# Nanobody mutants against a universal stress protein

The target is a universal stress protein from *Candidatus* Nitrosotenuis sp.

Target sequence: MNVKKILVPLDGSNCSKRALNLAISLAKNKDITISGINVLKIPMVYTNKIKKQAKIFSEIIIDDASETAKRNEIPFKTRIISNGYAGKEIVQYAEKNKFDLIIMGSRGPHPIAEMFLGSIANYVVTKSKIPVMIVK

Starting nanobody, numbered sequentially along the chain: QVQLVESGGGLVQAGGSLRLSCAASGSISNRKWDGWYRQAPGKERELVAAIYSSDGDTYYADSVKGRFTISRDNAKNTVYLQMNSLKPEDTAVYYCAAWGRRGLLRYWGQGTQVTVSS

Folding the sequences together gives this model.
Amino acid sequence: MNVKKILVPLDGSNCSKRALNLAISLAKNKDITISGINVLKIPMVYTNKIKKQAKIFSEIIIDDASETAKRNEIPFKTRIISNGYAGKEIVQYAEKNKFDLIIMGSRGPHPIAEMFLGSIANYVVTKSKIPVMIVK
Amino acid sequence: QVQLVESGGGLVQAGGSLRLSCAASGSISNRKWDGWYRQAPGKERELVAAIYSSDGDTYYADSVKGRFTISRDNAKNTVYLQMNSLKPEDTAVYYCAAWGRRGLLRYWGQGTQVTVSS
Repeated sequence: MNVKKILVPLDGSNCSKRALNLAISLAKNKDITISGINVLKIPMVYTNKIKKQAKIFSEIIIDDASETAKRNEIPFKTRIISNGYAGKEIVQYAEKNKFDLIIMGSRGPHPIAEMFLGSIANYVVTKSKIPVMIVK
Repeated sequence: QVQLVESGGGLVQAGGSLRLSCAASGSISNRKWDGWYRQAPGKERELVAAIYSSDGDTYYADSVKGRFTISRDNAKNTVYLQMNSLKPEDTAVYYCAAWGRRGLLRYWGQGTQVTVSS
């Protein structure tokens, strides 16, 4: 496997945290960089306060991931993308920046019990030309 | 070396209130945000509330919005969590955290138990 750049979508869910930990494990003692991406979720009807609260949450998600990578001495880059459907933004970002692998959680922060795969993960698996690893 | 010490936990009946305090024993340079997390038995730790150092903006988890209020007293180097209208599902160990910008370091308290009886 010739993997140099791994993309990890982060949404604060436990699945996404496990995905980051797997990426870190694969990168350990190797010339691999990890990028964490969060797609800012803003409700369709919003105020400046709601927008700012969404930004705060995204920064906390990214800060938590950065601390985890730093403790493991793994090079870690971050990106928060404002607006857009998360699945589309993840695929476009991965392709434009020539990532070798996407490692992501199977479900978002609010899974439905009988759900096999969350809508964002399903979109990424279906649309990505880059290999995708799903972490439960 | 910074230490965070939580206090104010305890047993309370549903519908009651508690105020948690988190006192820092040292200075955190380039402080970014302070927050409260909680962990119920058998569950993973979750963010409950956060407050930014720069402008005092706040975040609340949906499960506590309208019931909990985070605040900060800079003179006392203390962060508070006012918990109103408590429910049995709020039962957890509550941890405070403070985040410095430099080095991406997060400081944790030891935790304080909150138990809400029906």

Every structure and binding outcome here comes from computation, not measurement.

## A50→D + Y52→F

In the binder's CDR2, A50 grazes target I60, while Y52 rests against target I56 and hydrogen-bonds to E59. The mutant is predicted to bind more weakly than the starting design and cannot be placed reliably. A carboxylate beside nonpolar I60 may be costly, but the two mutations are not separated.

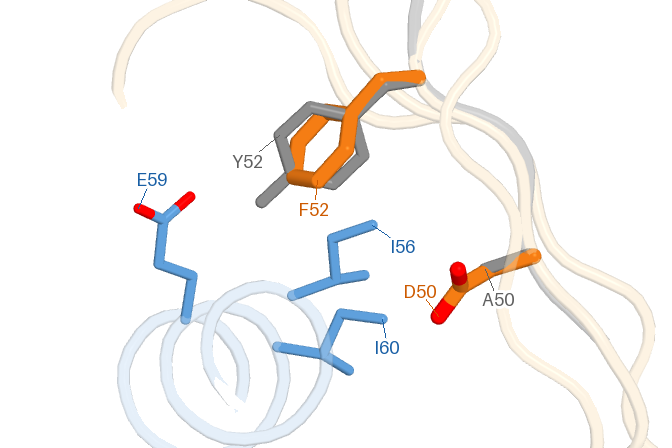
A50→D + Y52→F overlaid on the earlier pose near I56, E59 and I60, with old side chains gray, new ones orange and target residues blue. Throughout, dashed lines are the polar contacts of just the one model drawn; the text follows the consensus of the predictions, so the two can differ.

## W33→Q + L104→F

Binder W33, in CDR1, lies against target I60 and hydrogen-bonds to D63; L104, in CDR3, brushes target E67 and K70. Together the mutations are expected to reduce affinity, and the pose is uncertain. Glutamine lacks the indole's broad nonpolar face, though the larger ring at 104 could also contribute.

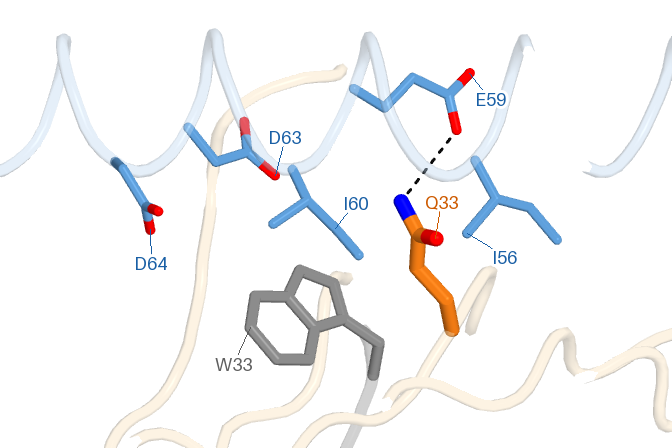
W33→Q with target I60, D63 and D64.

## R106→N

R106, in the binder's CDR3, forms salt bridges with target D64 and E67 and leans on E67. Predicted binding is worse, with no dependable pose. Short, polar asparagine probably supplies neither the charge pairing nor a nonpolar contact to replace it.

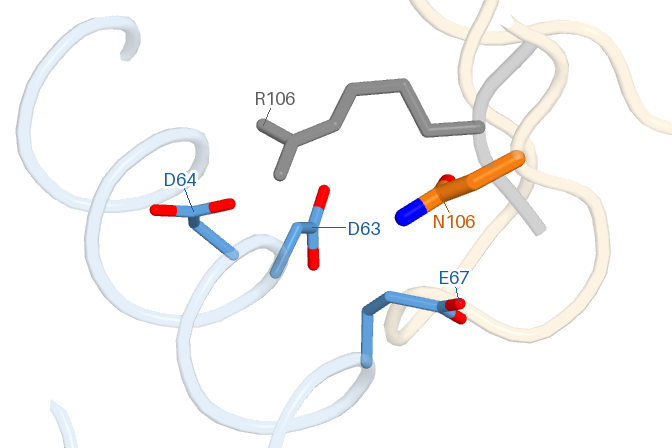
R106→N with target D63, D64 and E67.

## Y59→K

The ring of binder Y59, in CDR2, sits against target F57. With lysine here, the nanobody is predicted to bind more weakly and has no well-defined position. A flexible, charged chain is likely a poor partner for the target's aromatic ring.

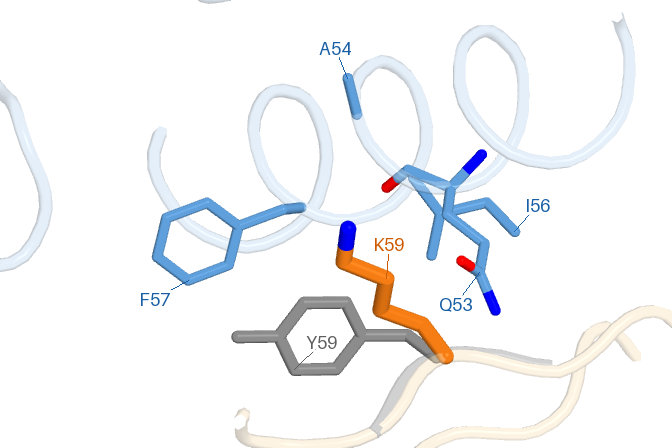
Y59→K overlaid on the earlier pose near target Q53, I56 and F57.

## A50→I + R106→Q

Binder A50 lightly touches target I60, and R106 pairs with target D64 and E67. This combination is expected to reduce affinity and yields no trustworthy complex. Isoleucine may crowd the interface, or glutamine may share asparagine's shortcomings.

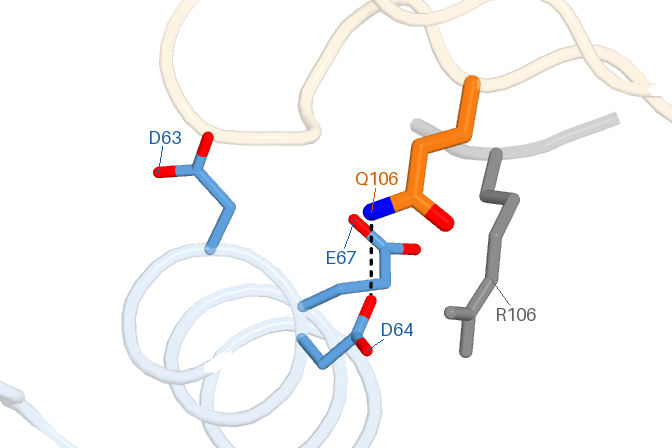
R106→Q with target D63, D64 and E67.

## D57→W + G103→Q

Binder D57, in CDR2, lies against target K52 and forms a salt bridge with it; G103, in CDR3, skims target K70. Predicted affinity is about unchanged, so the starting design remains the running best.

W57 spreads over target K49, K52, Q53 and I56, while Q103 finds no lasting partner. Binder W33 gains contact with target D63, but binder E44 and T58 lose contacts with N14 and Q53, and binder R45 approaches the like-charged R71. Gains and losses may cancel.

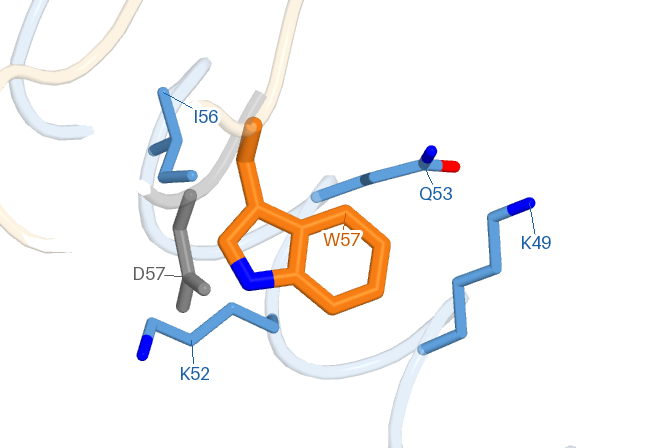
D57→W with target K49, K52, Q53 and I56.

## G103→E + L104→V

Both binder residues sit at the edge of the interface, G103 near target K70 and L104 near E67 and K70. The mutant is predicted to bind more tightly and becomes the running best, carrying both mutations forward.

V104 now nestles against target K70, whereas E103 makes no persistent contact. Compact valine may fit the lysine's aliphatic stem, and glutamate may add longer-range attraction, but neither is tested alone.

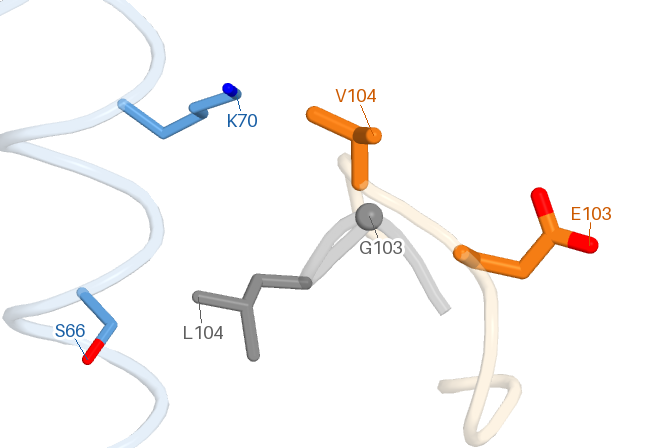
G103→E + L104→V with target S66 and K70.

## K32→Y + V104→W

Binder K32, in CDR1, forms a salt bridge with target D63, and V104 rests on target K70. A large drop in affinity is predicted, and the pose becomes unreliable. Losing the charge pair, forcing a bulky ring against K70, or both could be responsible.

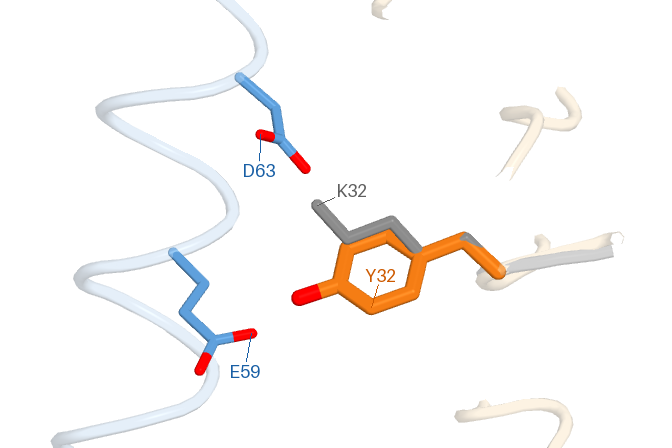
K32→Y overlaid on the earlier pose near target E59 and D63.

## A50→G

Binder A50 has only a glancing contact with target I60. Glycine here is predicted to bind far worse than the running best, with no settled pose. So light a contact hardly explains this; glycine may loosen the strand leading into CDR2.

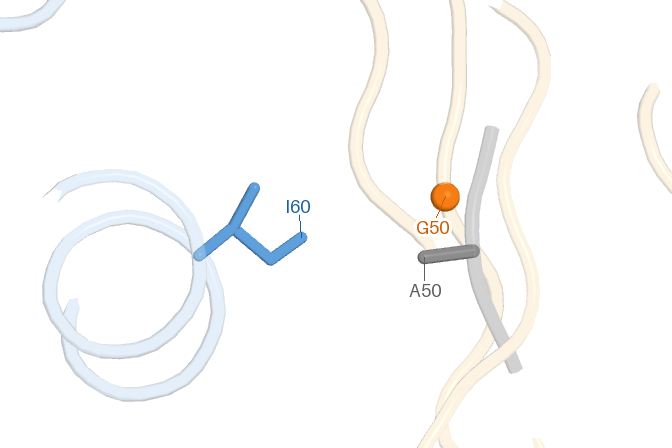
A50→G with target I60.

## D57→W

In the running best, binder D57 retains its salt bridge with target K52. On its own, this mutation is expected to reduce affinity.

W57 reaches target K49, Q53 and I56, but the pose shifts. Binder L47 moves from target I60 to D64, binder E44 loses N14 and R18, and binder R45 presses against the positive R71. The added surface apparently cannot repay the lost salt bridges and the displacement.

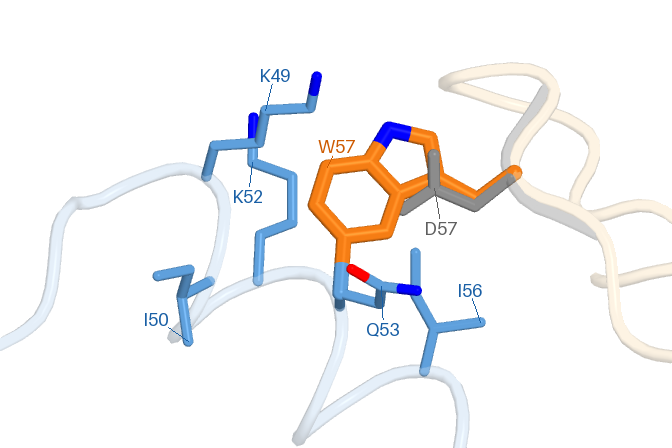
D57→W, with the old binder overlaid on the new pose, near target K49, K52, Q53 and I56.

## D57→Y + R106→L

Binder D57 pairs with target K52. R106 lies against target D64 and E67, forms salt bridges with both, and has a backbone hydrogen bond to E67. Weaker binding is predicted for the pair, which cannot be positioned with confidence. Removing charge pairs at both ends of the site may be too much at once.

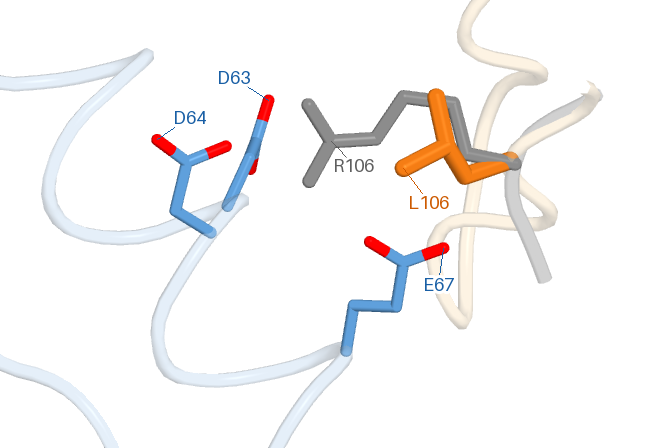
R106→L overlaid on the earlier pose near target D63, D64 and E67.

## Y52→L

Binder Y52 contacts target I56 and hydrogen-bonds to E59. Leucine is expected to enhance affinity greatly, and this mutant becomes the running best.

L52 keeps the I56 contact without the hydrogen bond. Binder K32 settles against target D63, E44 hydrogen-bonds to N14, and the E103 backbone bonds to K70. Meanwhile, the binder's Y37 hydrogen bond to D64, E44 salt bridge to R18 and R106 packing against E67 disappear. A smaller aliphatic side chain probably fits I56 better and lets the interface reseat.

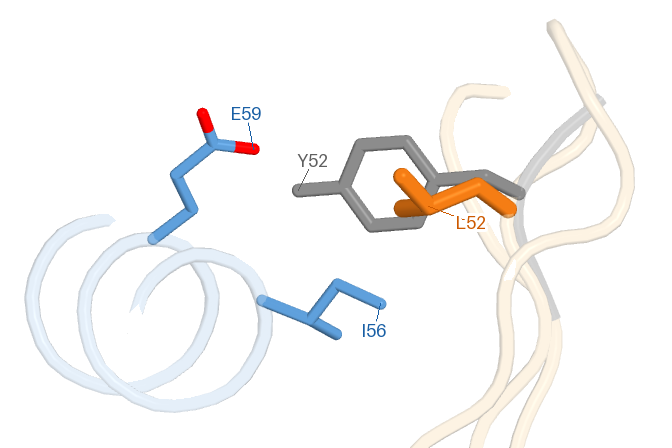
Y52→L with target I56 and E59.

## W33→F + Y59→Q

Binder W33 covers target I60 and hydrogen-bonds to D63, while Y59 lies across target I56 and F57. The mutant is predicted to bind much more weakly, leaving its pose unresolved. Phenylalanine cannot donate the hydrogen bond and glutamine has no ring, so both of these anchors plausibly suffer.

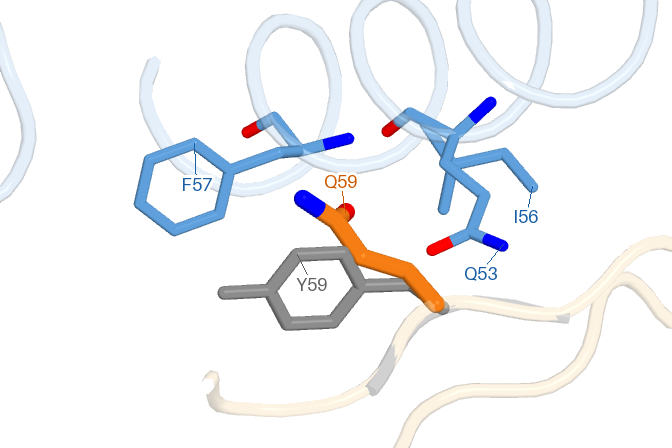
Y59→Q overlaid on the earlier pose near target Q53, I56 and F57.

## W99→Y + R106→L

In the binder's CDR3, W99 touches target D63 and E67. R106 contacts target D64, forms salt bridges with D64 and E67, and has a backbone bond to E67. These mutations are predicted to enhance affinity, and both enter the running best.

Y99 keeps only the D63 contact, L106 lies against E67, and binder L105 loses its E67 contact. The arginine's salt bridges thus appear dispensable here. The smaller ring may make room for leucine against the glutamate's stem, but R106→L also appears in a mutant predicted to bind worse, so its own effect is unclear.

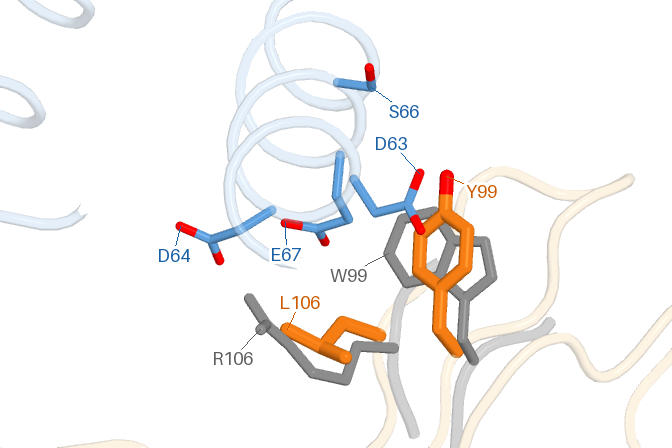
W99→Y + R106→L with target D63, D64, S66 and E67.

## D34→I + S53→A

Neither binder D34, in CDR1, nor S53, in CDR2, touches the target consistently. Predicted binding is far worse, and no credible pose emerges. The contacts offer no explanation; these polar residues may help shape the loops.

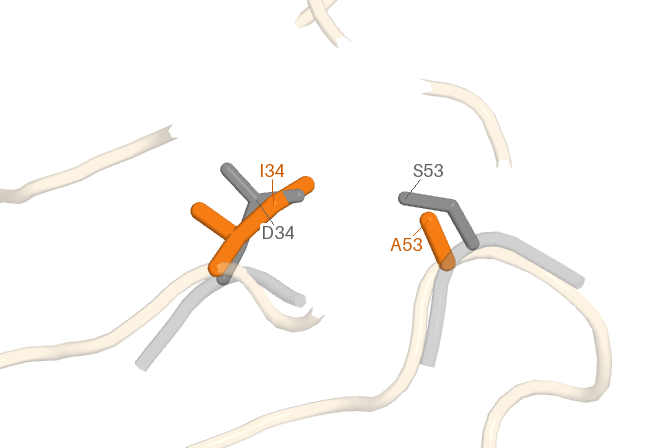
D34→I + S53→A, with no target residue close enough to draw.

## R101→P

Binder R101, in CDR3, has no stable contact with the target. The mutation is expected to reduce affinity. P101 makes no stable contact either, so the cause is probably indirect, perhaps a constrained loop backbone or the lost positive charge.

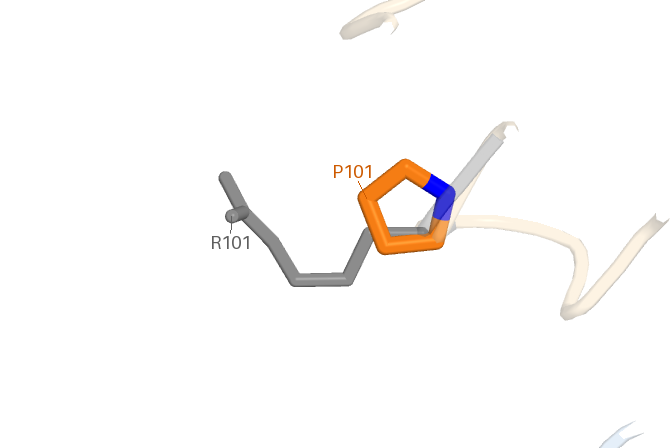
R101→P, with no target residue close enough to draw.

## Final design

The best design carries Y52→L + W99→Y + G103→E + L104→V + R106→L. It is predicted to bind far better than the starting nanobody, with a confidently modelled interface.

Final sequence: QVQLVESGGGLVQAGGSLRLSCAASGSISNRKWDGWYRQAPGKERELVAAILSSDGDTYYADSVKGRFTISRDNAKNTVYLQMNSLKPEDTAVYYCAAYGRREVLLYWGQGTQVTVSS

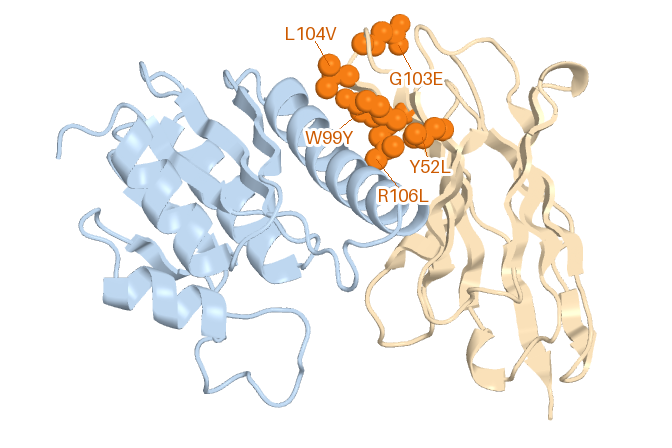
The final complex, with the target pale blue, the binder pale orange and the mutated side chains as orange spheres.

## What the predictions favor

The site is helical, with a nonpolar patch at target I56, F57 and I60. The predictions favor covering it with leucine at binder 52, the clearest single gain, and an aromatic residue at 59, alongside W33 and framework L47. W33 also hydrogen-bonds to target D63.

Around this patch, the favored design keeps complementary charges: binder K32 against target E59 and D63, and binder D57 against target K52. Binder E44 and the Y60 backbone hydrogen-bond to target N14 and Q53. In CDR3, it places Y99 on target D63, V104 on S66 and K70, L106 on E67, and the E103 backbone against K70, although these mutations are supported only in pairs.

The predictions disfavor lysine at binder 59, asparagine at 106, glycine at 50 and proline at 101. Large rings at 57 or 104 bring no predicted gain in any mutant, nor does replacing W33. Binder A50, D34, S53 and R101 are best left alone, since mutants that alter them are predicted to bind worse despite their minimal contact with the target.